An exposed protein surface that mixes aromatic rings with charged side chains poses an awkward chemical problem: a binder has to cover the greasy patches while leaving each nearby charge either a partner or access to water. The site here, on an acetyltransferase from Streptococcus, was such a surface.

Target sequence: MLDFVPVSPDNWRVPLSVSPDQAEFVADKVTTLARAFAYRMFDSQVYLIYQQDCPVGLILYHDFPERQAYLISEFFIDSNYQRQGLGRQAMTQLLEKFRSERKFSAVQLCILSQNTPAKALYQSLGFVETGEYDEDEIILRLEF

Starting minibinder, 64 residues: MSKKREFYRLLTPEEREQLRRYKRELRERLRAGKKGKKGNRFFEAARQVVENFSEDSLEEYLAA

Co-folded model of the target and the binder:
């Protein structure tokens, strides 16, 4: 079971590695925190993801009331810990949390269409393309 | 004349420069006007960052 630890002034600089070929899909932490602040009135949440005592990822989500959904705005796993099922495990835990909260009946996210590994992961979890775009990103949605 | 101890600052000088550059980019996008179907939510979020996001407000947000 992965631990979701709230980002705080004391832990936000915990290092997470992003490979060069994935850098275009991942915002830097200052940008992520700025986005979290911008959406604070929509209950934005930023977590570090730990496997035991090791930070392995980061996630940002907030409410998206217009679509009656949670919106996952940023999610990635440290490049040194990828391909170990941690992305699937983290998403499974988060989706179960959302399902038990019952605040919204769906989850949405956007990805660049060329981010094939992310697309495959989300589709394997039950996300479906809505057919809509947000600029050059495709929109994926999972109904509970 | 330091009002606060230096270790209370959340951002390093380099990180403040990153933020300044990001805000500059957002200001340019706001000036360019409407963009596709992102609508007012993007512009409102961008405006929130440009106008209200700072080292102090980040610290308050993270502490809550």
């Amino acid at each position: 079971m992965l631990d979701f630890v709230p980002v705080s002034p004391d832990n936000w600089r915990v290092p997470l590695s992003v490979s060069p070929d994935q850098a275009e899909f991942v915002a830097d932490k200052v940008t992520t925190l700025a986005r979290a602040f911008a959406y604070r009135m929509f209950d934005s949440q930023v977590y570090l993801i730990y496997q035991q005592d090791c930070p392995v990822g980061l996630i940002l989500y907030h409410d998206f009331p217009e679509r009656q959904a949670y919106l996952i705005s940023e999610f990635f796993i440290d490049s040194n810990y990828q391909r170990q099922g941690l992305g699937r495990q983290a998403m499974t835990q988060l989706l179960e949390k959302f399902r038990s909260e019952r605040k919204f009946s769906a989850v949405q996210l956007c990805i660049l269409s060329q981010n094939t590994p992310a697309k495959a992961l989300y589709q394997s979890l039950g996300f479906v393309e809505t057919g809509e775009y947000d600029e050059d990103e495709i929109i994926l949605r999972l109904e509970f | 004349m330091s009002k606060k101890r230096e270790f209370y600052r959340l951002l390093t000088p380099e990180e403040r420069e990153q933020l300044r550059r990001y805000k500059r980019e957002l200001r340019e996008r706001l000036r360019a006007g409407k963009k596709g179907k992102k609508g007012n939510r993007f512009f409102e979020a961008a405006r929130q960052v440009v106008e209200n996001f700072s080292e102090d407000s980040l610290e308050e947000y993270l502490a809550a």

All structures and outcomes below were computed rather than measured, so real binding may differ. Each mutant was made from, and compared with, the best design up to that point, called the working design. Substitutions always refer to the binder.

## Mutant 1: position 19

After L to P at position 19, the interface was predicted to be less stable. The leucine had rested against target V30 from the binder's first helix, and the mutant could not be placed reliably on the target. Proline lacks the backbone NH that a helix needs, so it may have disturbed both helix and contact.

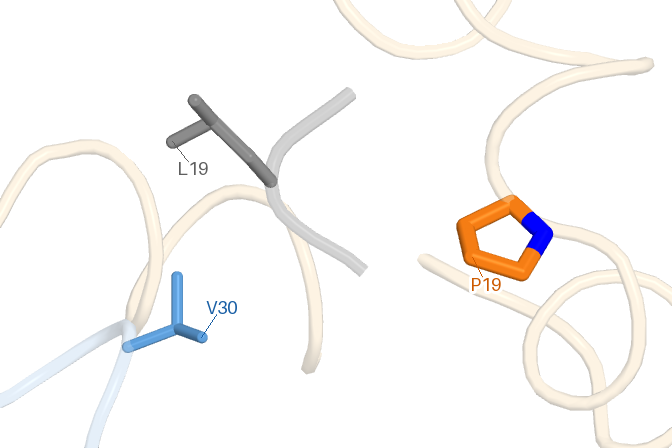
L to P at position 19, overlaid on the earlier pose, with the old side chain gray, the new one orange and target V30 blue. The close-ups each come from a single predicted structure, whose polar contacts are dashed; the description keeps to bonds found in a majority of the models.

## Mutant 2: positions 15, 38 and 45

With E to P at position 15, K to A at 38 and A to G at 45, the binder was expected to bind much less tightly. Binder E15 and K38 had formed salt bridges with target R13 and E135, respectively, while A45 had touched target Y39. No dependable complex emerged. Lost charge pairs and weakened helices were both plausible causes.

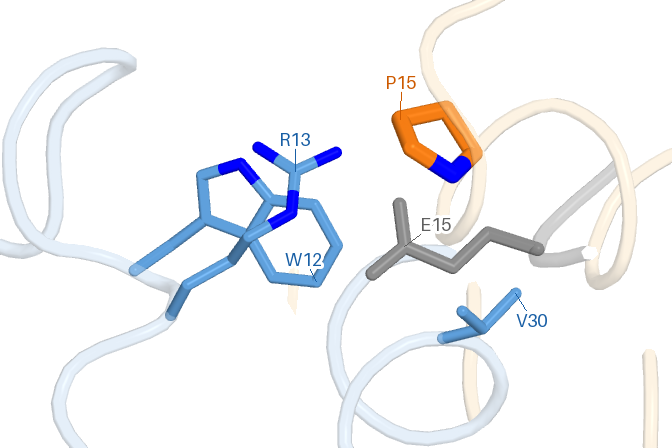
E to P at position 15, overlaid on the earlier pose beside target W12, R13 and V30.

## Mutant 3: positions 10, 61 and 62

Taking on L to V at position 10, Y to L at 61 and L to A at 62 impaired the binder's predicted engagement. Binder Y61 had lain against target A36, F37 and R40 and hydrogen-bonded to S44, while binder L62 had covered target V7, S8 and P9. Smaller side chains probably filled this area poorly, although the mutant's placement was uncertain and the valine may also have contributed.

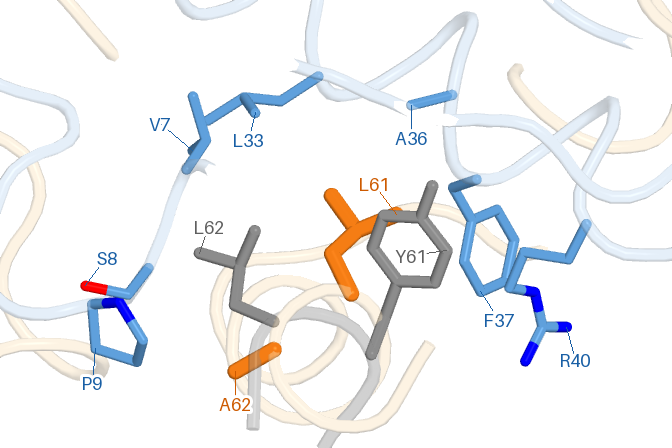
Y to L at position 61 and L to A at 62, near target V7, S8, P9, A36, F37 and R40.

## Mutant 4: position 10

For L to K at position 10, estimated affinity was far below that of the working design. Binder L10, in a loop, had made a backbone hydrogen bond to target R13. Lysine could offer the same backbone, so that bond alone did not explain the result. Repulsion from the arginine was one possibility, with no trustworthy structure to check it against.

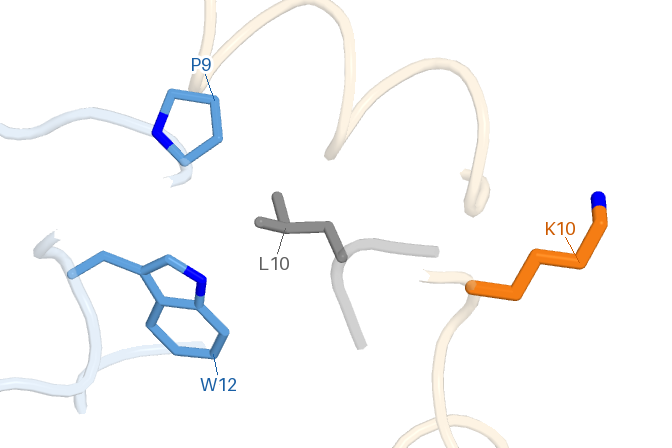
L to K at position 10, superimposed on the earlier pose with target P9 and W12.

## Mutant 5: position 19

After L to K at position 19, the binder was predicted to bind more loosely, and its position on the target was unresolved. Lysine suits helices far better than proline does, yet both fell short. That suggested a need for leucine's hydrophobic contact with target V30, beyond simply keeping the helix intact.

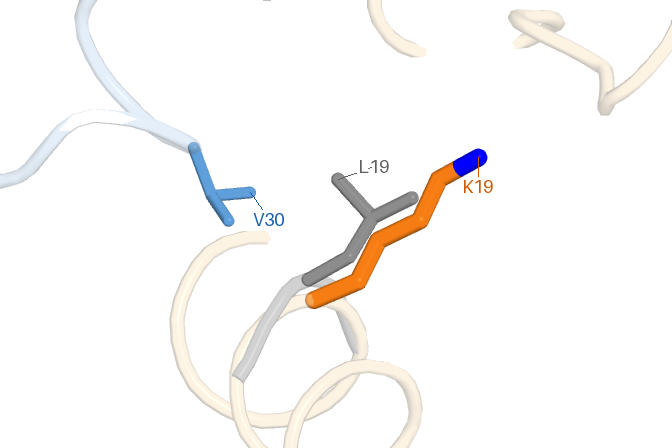
L to K at position 19, overlaid on the earlier pose next to target V30.

## Mutant 6: position 11

With L to Y at position 11, modelled association was disfavored relative to the working design. Binder L11 had nestled against target W12, and no clear arrangement was found for the mutant. Tyrosine's larger, rigid ring and polar tip may have fitted badly in a space that suited leucine.

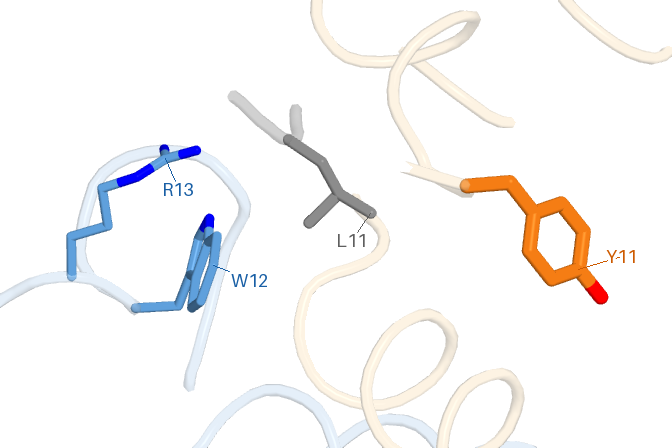
L to Y at position 11, superimposed on the earlier pose with target W12 and R13.

## Mutant 7: position 41

R to T at position 41 left the computed interface less stable. From the second helix, binder R41 had stretched along target Y39 and F64. The mutant's binding geometry remained uncertain, but short, branched threonine probably could not reach those rings as arginine had.

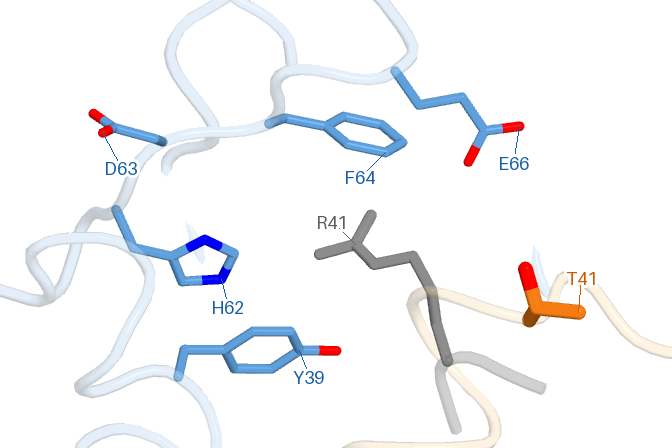
R to T at position 41, with target Y39, F64 and E66.

## Mutant 8: position 15

The mutant with E to N at position 15 was expected to hold the target far less tightly. Binder E15 had both touched target W12 and V30 and paired with target R13. Asparagine is shorter and neutral, so it could not supply that salt bridge, a likely cost even though no reliable complex was available to inspect.

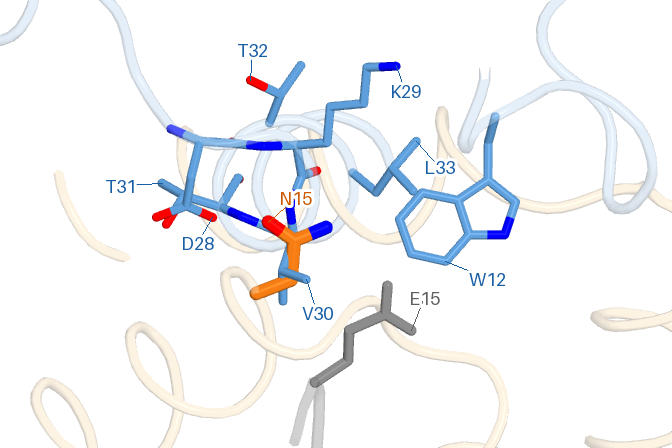
E to N at position 15, overlaid on the earlier pose near target W12 and the stretch from D28 to L33.

## Mutant 9: position 15

E to A at position 15 was predicted to impair engagement, again without a settled placement. Alanine also removed the charge facing target R13, supporting the inference that the salt bridge mattered. The contacts did not explain why asparagine had cost more.

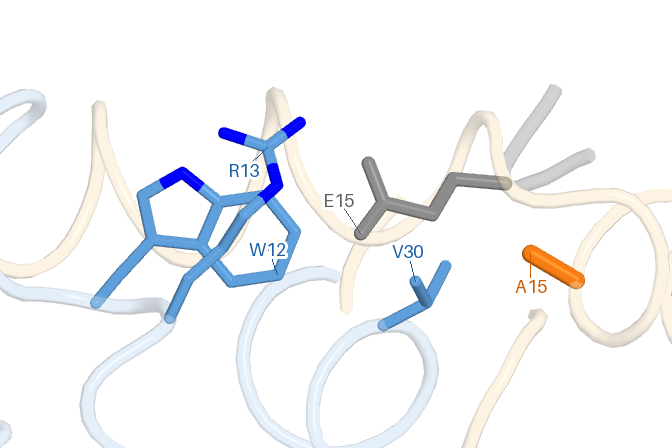
E to A at position 15, set on the earlier pose with target W12, R13 and V30.

## Mutant 10: position 48

With Q to E at position 48, estimated affinity was far higher than that of the working design. The glutamine had touched target A38 and hydrogen-bonded to target R40. Glutamate kept the A38 contact, added target F37 and formed a salt bridge with R40. Meanwhile, binder R41 shifted from target F64 to target F42.

Glutamine and glutamate are nearly the same shape, so the complementary charge was the likeliest source of the gain. This mutant replaced the starting sequence as the working design.

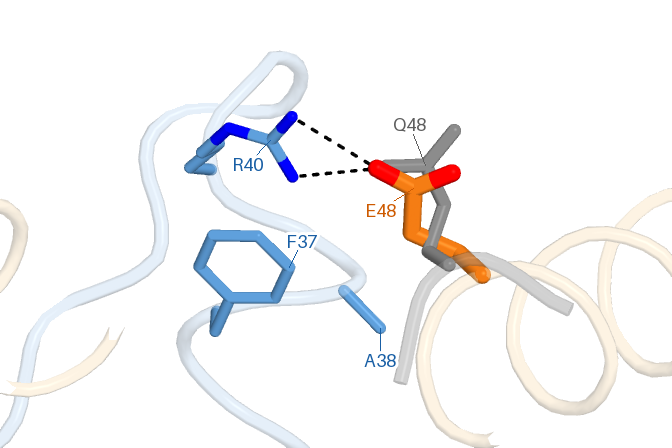
Q to E at position 48, with target F37, A38 and R40.

## Mutant 11: positions 18, 49 and 52

After Q to G at position 18, V to S at 49 and N to E at 52, predicted binding was much looser. In the working design, these residues had met target D28, A34 and F37, respectively. The mutant had no convincing bound arrangement. Glycine may have loosened the first helix, while serine and glutamate may have suited their nonpolar neighbors poorly, but the effects could not be separated.

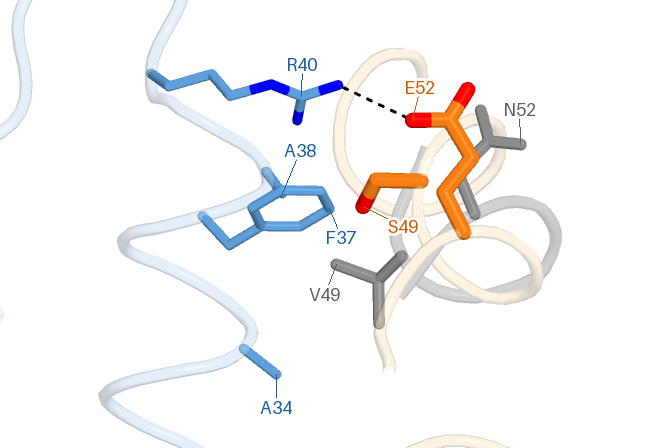
V to S at position 49 and N to E at 52, with target A34, F37, A38 and R40.

## Mutant 12: positions 10, 15 and 38

For the binder carrying L to E at position 10, E to Y at 15 and K to H at 38, computed association was strongly disfavored. Binder L10 and E15 had both engaged target R13, and binder K38 had by then been leaning on target D134. The new contacts could not be established. Losing E15 fitted the earlier pattern, though any of the substitutions could have hurt.

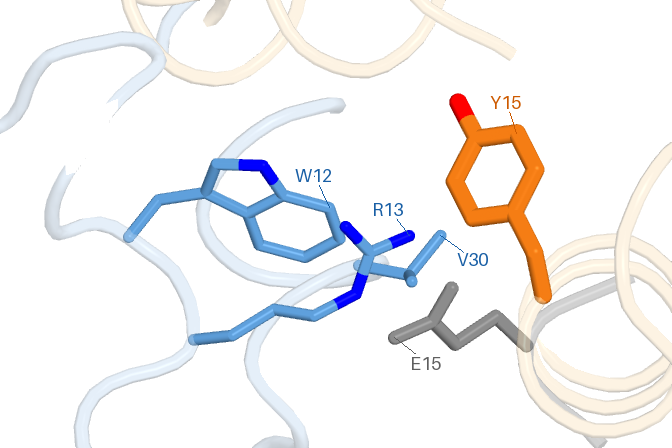
E to Y at position 15, overlaid on the earlier pose with target W12, R13 and V30.

## Mutant 13: positions 19, 41 and 61

Together, L to F at position 19, R to K at 41 and Y to F at 61 made the modelled interface far less stable. Binder F19 still touched target V30. Binder K41 met target F64, giving up arginine's contacts with target Y39 and F42 and its salt bridge to E66. Binder F61 retained the ring contacts but, lacking a hydroxyl, lost the hydrogen bonds to target S44.

Other contacts shifted too, with binder E15 leaving target V30 and binder E48 leaving target F37. These conservative-looking swaps may have sacrificed important polar interactions, although none was tested alone.

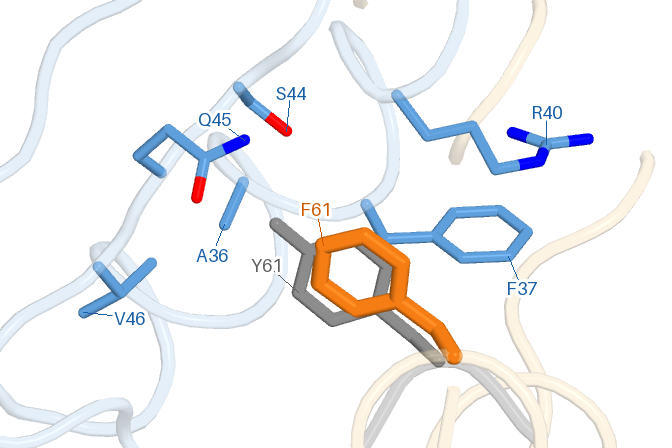
Y to F at position 61, with target A36, F37, R40 and S44.

## Mutant 14: position 37

The mutant with K to Y at position 37 was predicted to bind more tightly. The lysine, in a binder loop, had only grazed target Y133. Tyrosine settled against target F64, R67, E132, D134 and I139, hydrogen-bonded to R67 and Q108, and made a backbone hydrogen bond to D134. A ring with a polar tip seemed well matched to this partly greasy, partly polar patch. The substitution joined the working design.

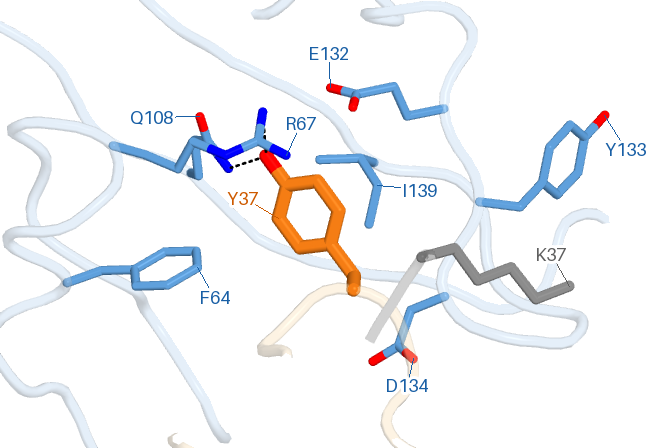
K to Y at position 37, among target F64, R67, Q108, E132, Y133, D134 and I139.

## Mutant 15: positions 10, 38 and 42

Taking on L to F at position 10, K to Y at 38 and F to A at 42 enhanced predicted engagement. Binder F10 kept the backbone hydrogen bond to target R13 and added contact with target W12. Where binder K38 had rested on target L71, Y38 also reached target F64, C110 and D134. Binder position 42 only skimmed target Y39, before and after.

The added aromatic packing plausibly outweighed the loss of a salt bridge between binder R29 and target E135, but no single substitution could be credited. All three were carried forward.

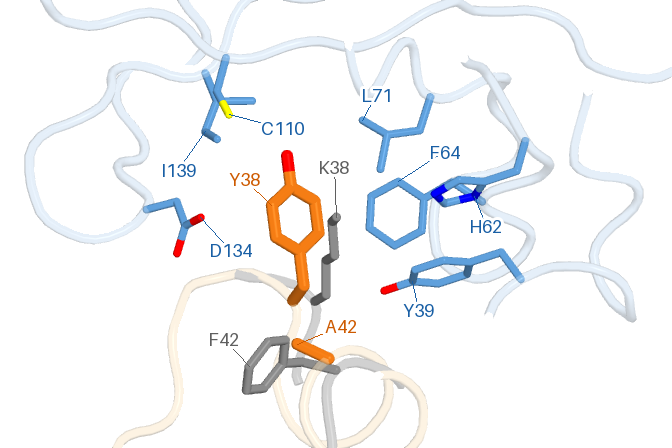
K to Y at position 38 and F to A at 42, with target Y39, F64, L71, C110 and D134.

## Mutant 16: positions 10, 41 and 48

With F to V at position 10, R to S at 41 and E to G at 48, estimated affinity fell far below that of the working design. Binder V10 kept the backbone bond but lost target W12. Binder S41 and G48 hardly reached the target, forfeiting salt bridges to its E66 and R40 along with nearby packing. A new contact between binder L58 and target W12 apparently could not offset the combined losses.

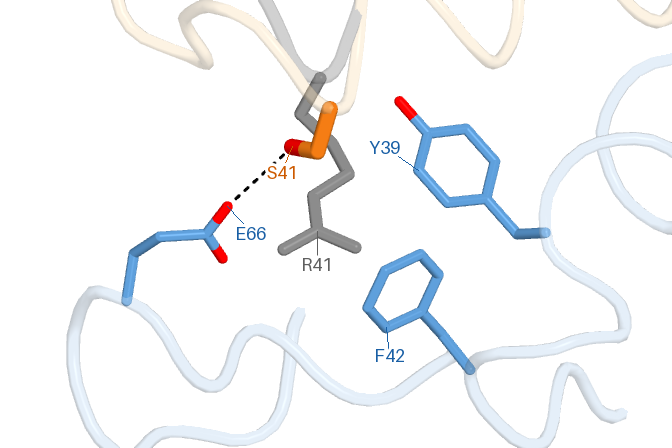
R to S at position 41, with target Y39, F42 and E66.

## What the predictions favored

The best design was mutant 15, which combined Q to E at position 48, K to Y at 37 and 38, L to F at 10 and F to A at 42. Its interface was modelled with confidence, and its predicted binding was far better than that of the start.

Final sequence: MSKKREFYRFLTPEEREQLRRYKRELRERLRAGKKGYYGNRAFEAAREVVENFSEDSLEEYLAA

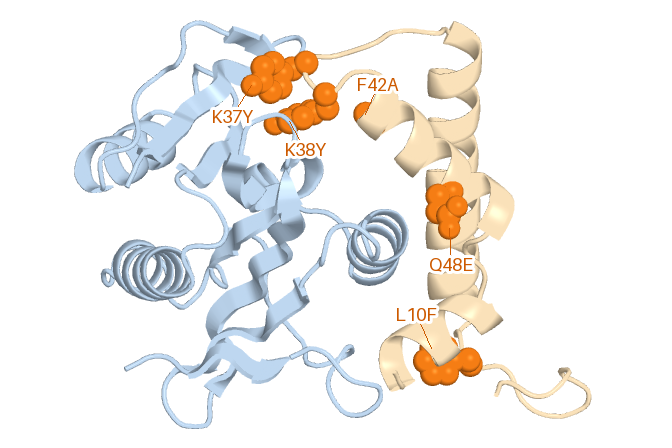
The whole final complex, with the target pale blue, the binder pale orange and side chains that differ from the start as orange spheres.

Against this target, the predictions favored glutamates at binder positions 15 and 48, paired with target R13 and R40. They favored leucines at 11 and 19 against target W12 and V30, arginine at 41 reaching target Y39 and E66, and tyrosine at 37 to pack and hydrogen-bond near target F64 and Q108. Support for binder F10, Y38, V49, Y61 and L62 came only from combined substitutions, but pointed toward covering nonpolar surface while keeping a hydroxyl for target S44.

The changes to avoid, by the same predictions, were removing either glutamate's charge, putting lysine at 10 or 19 or tyrosine at 11, and shortening the side chain at 41. Proline or glycine in the contacting helices also appeared only in mutants expected to bind more weakly.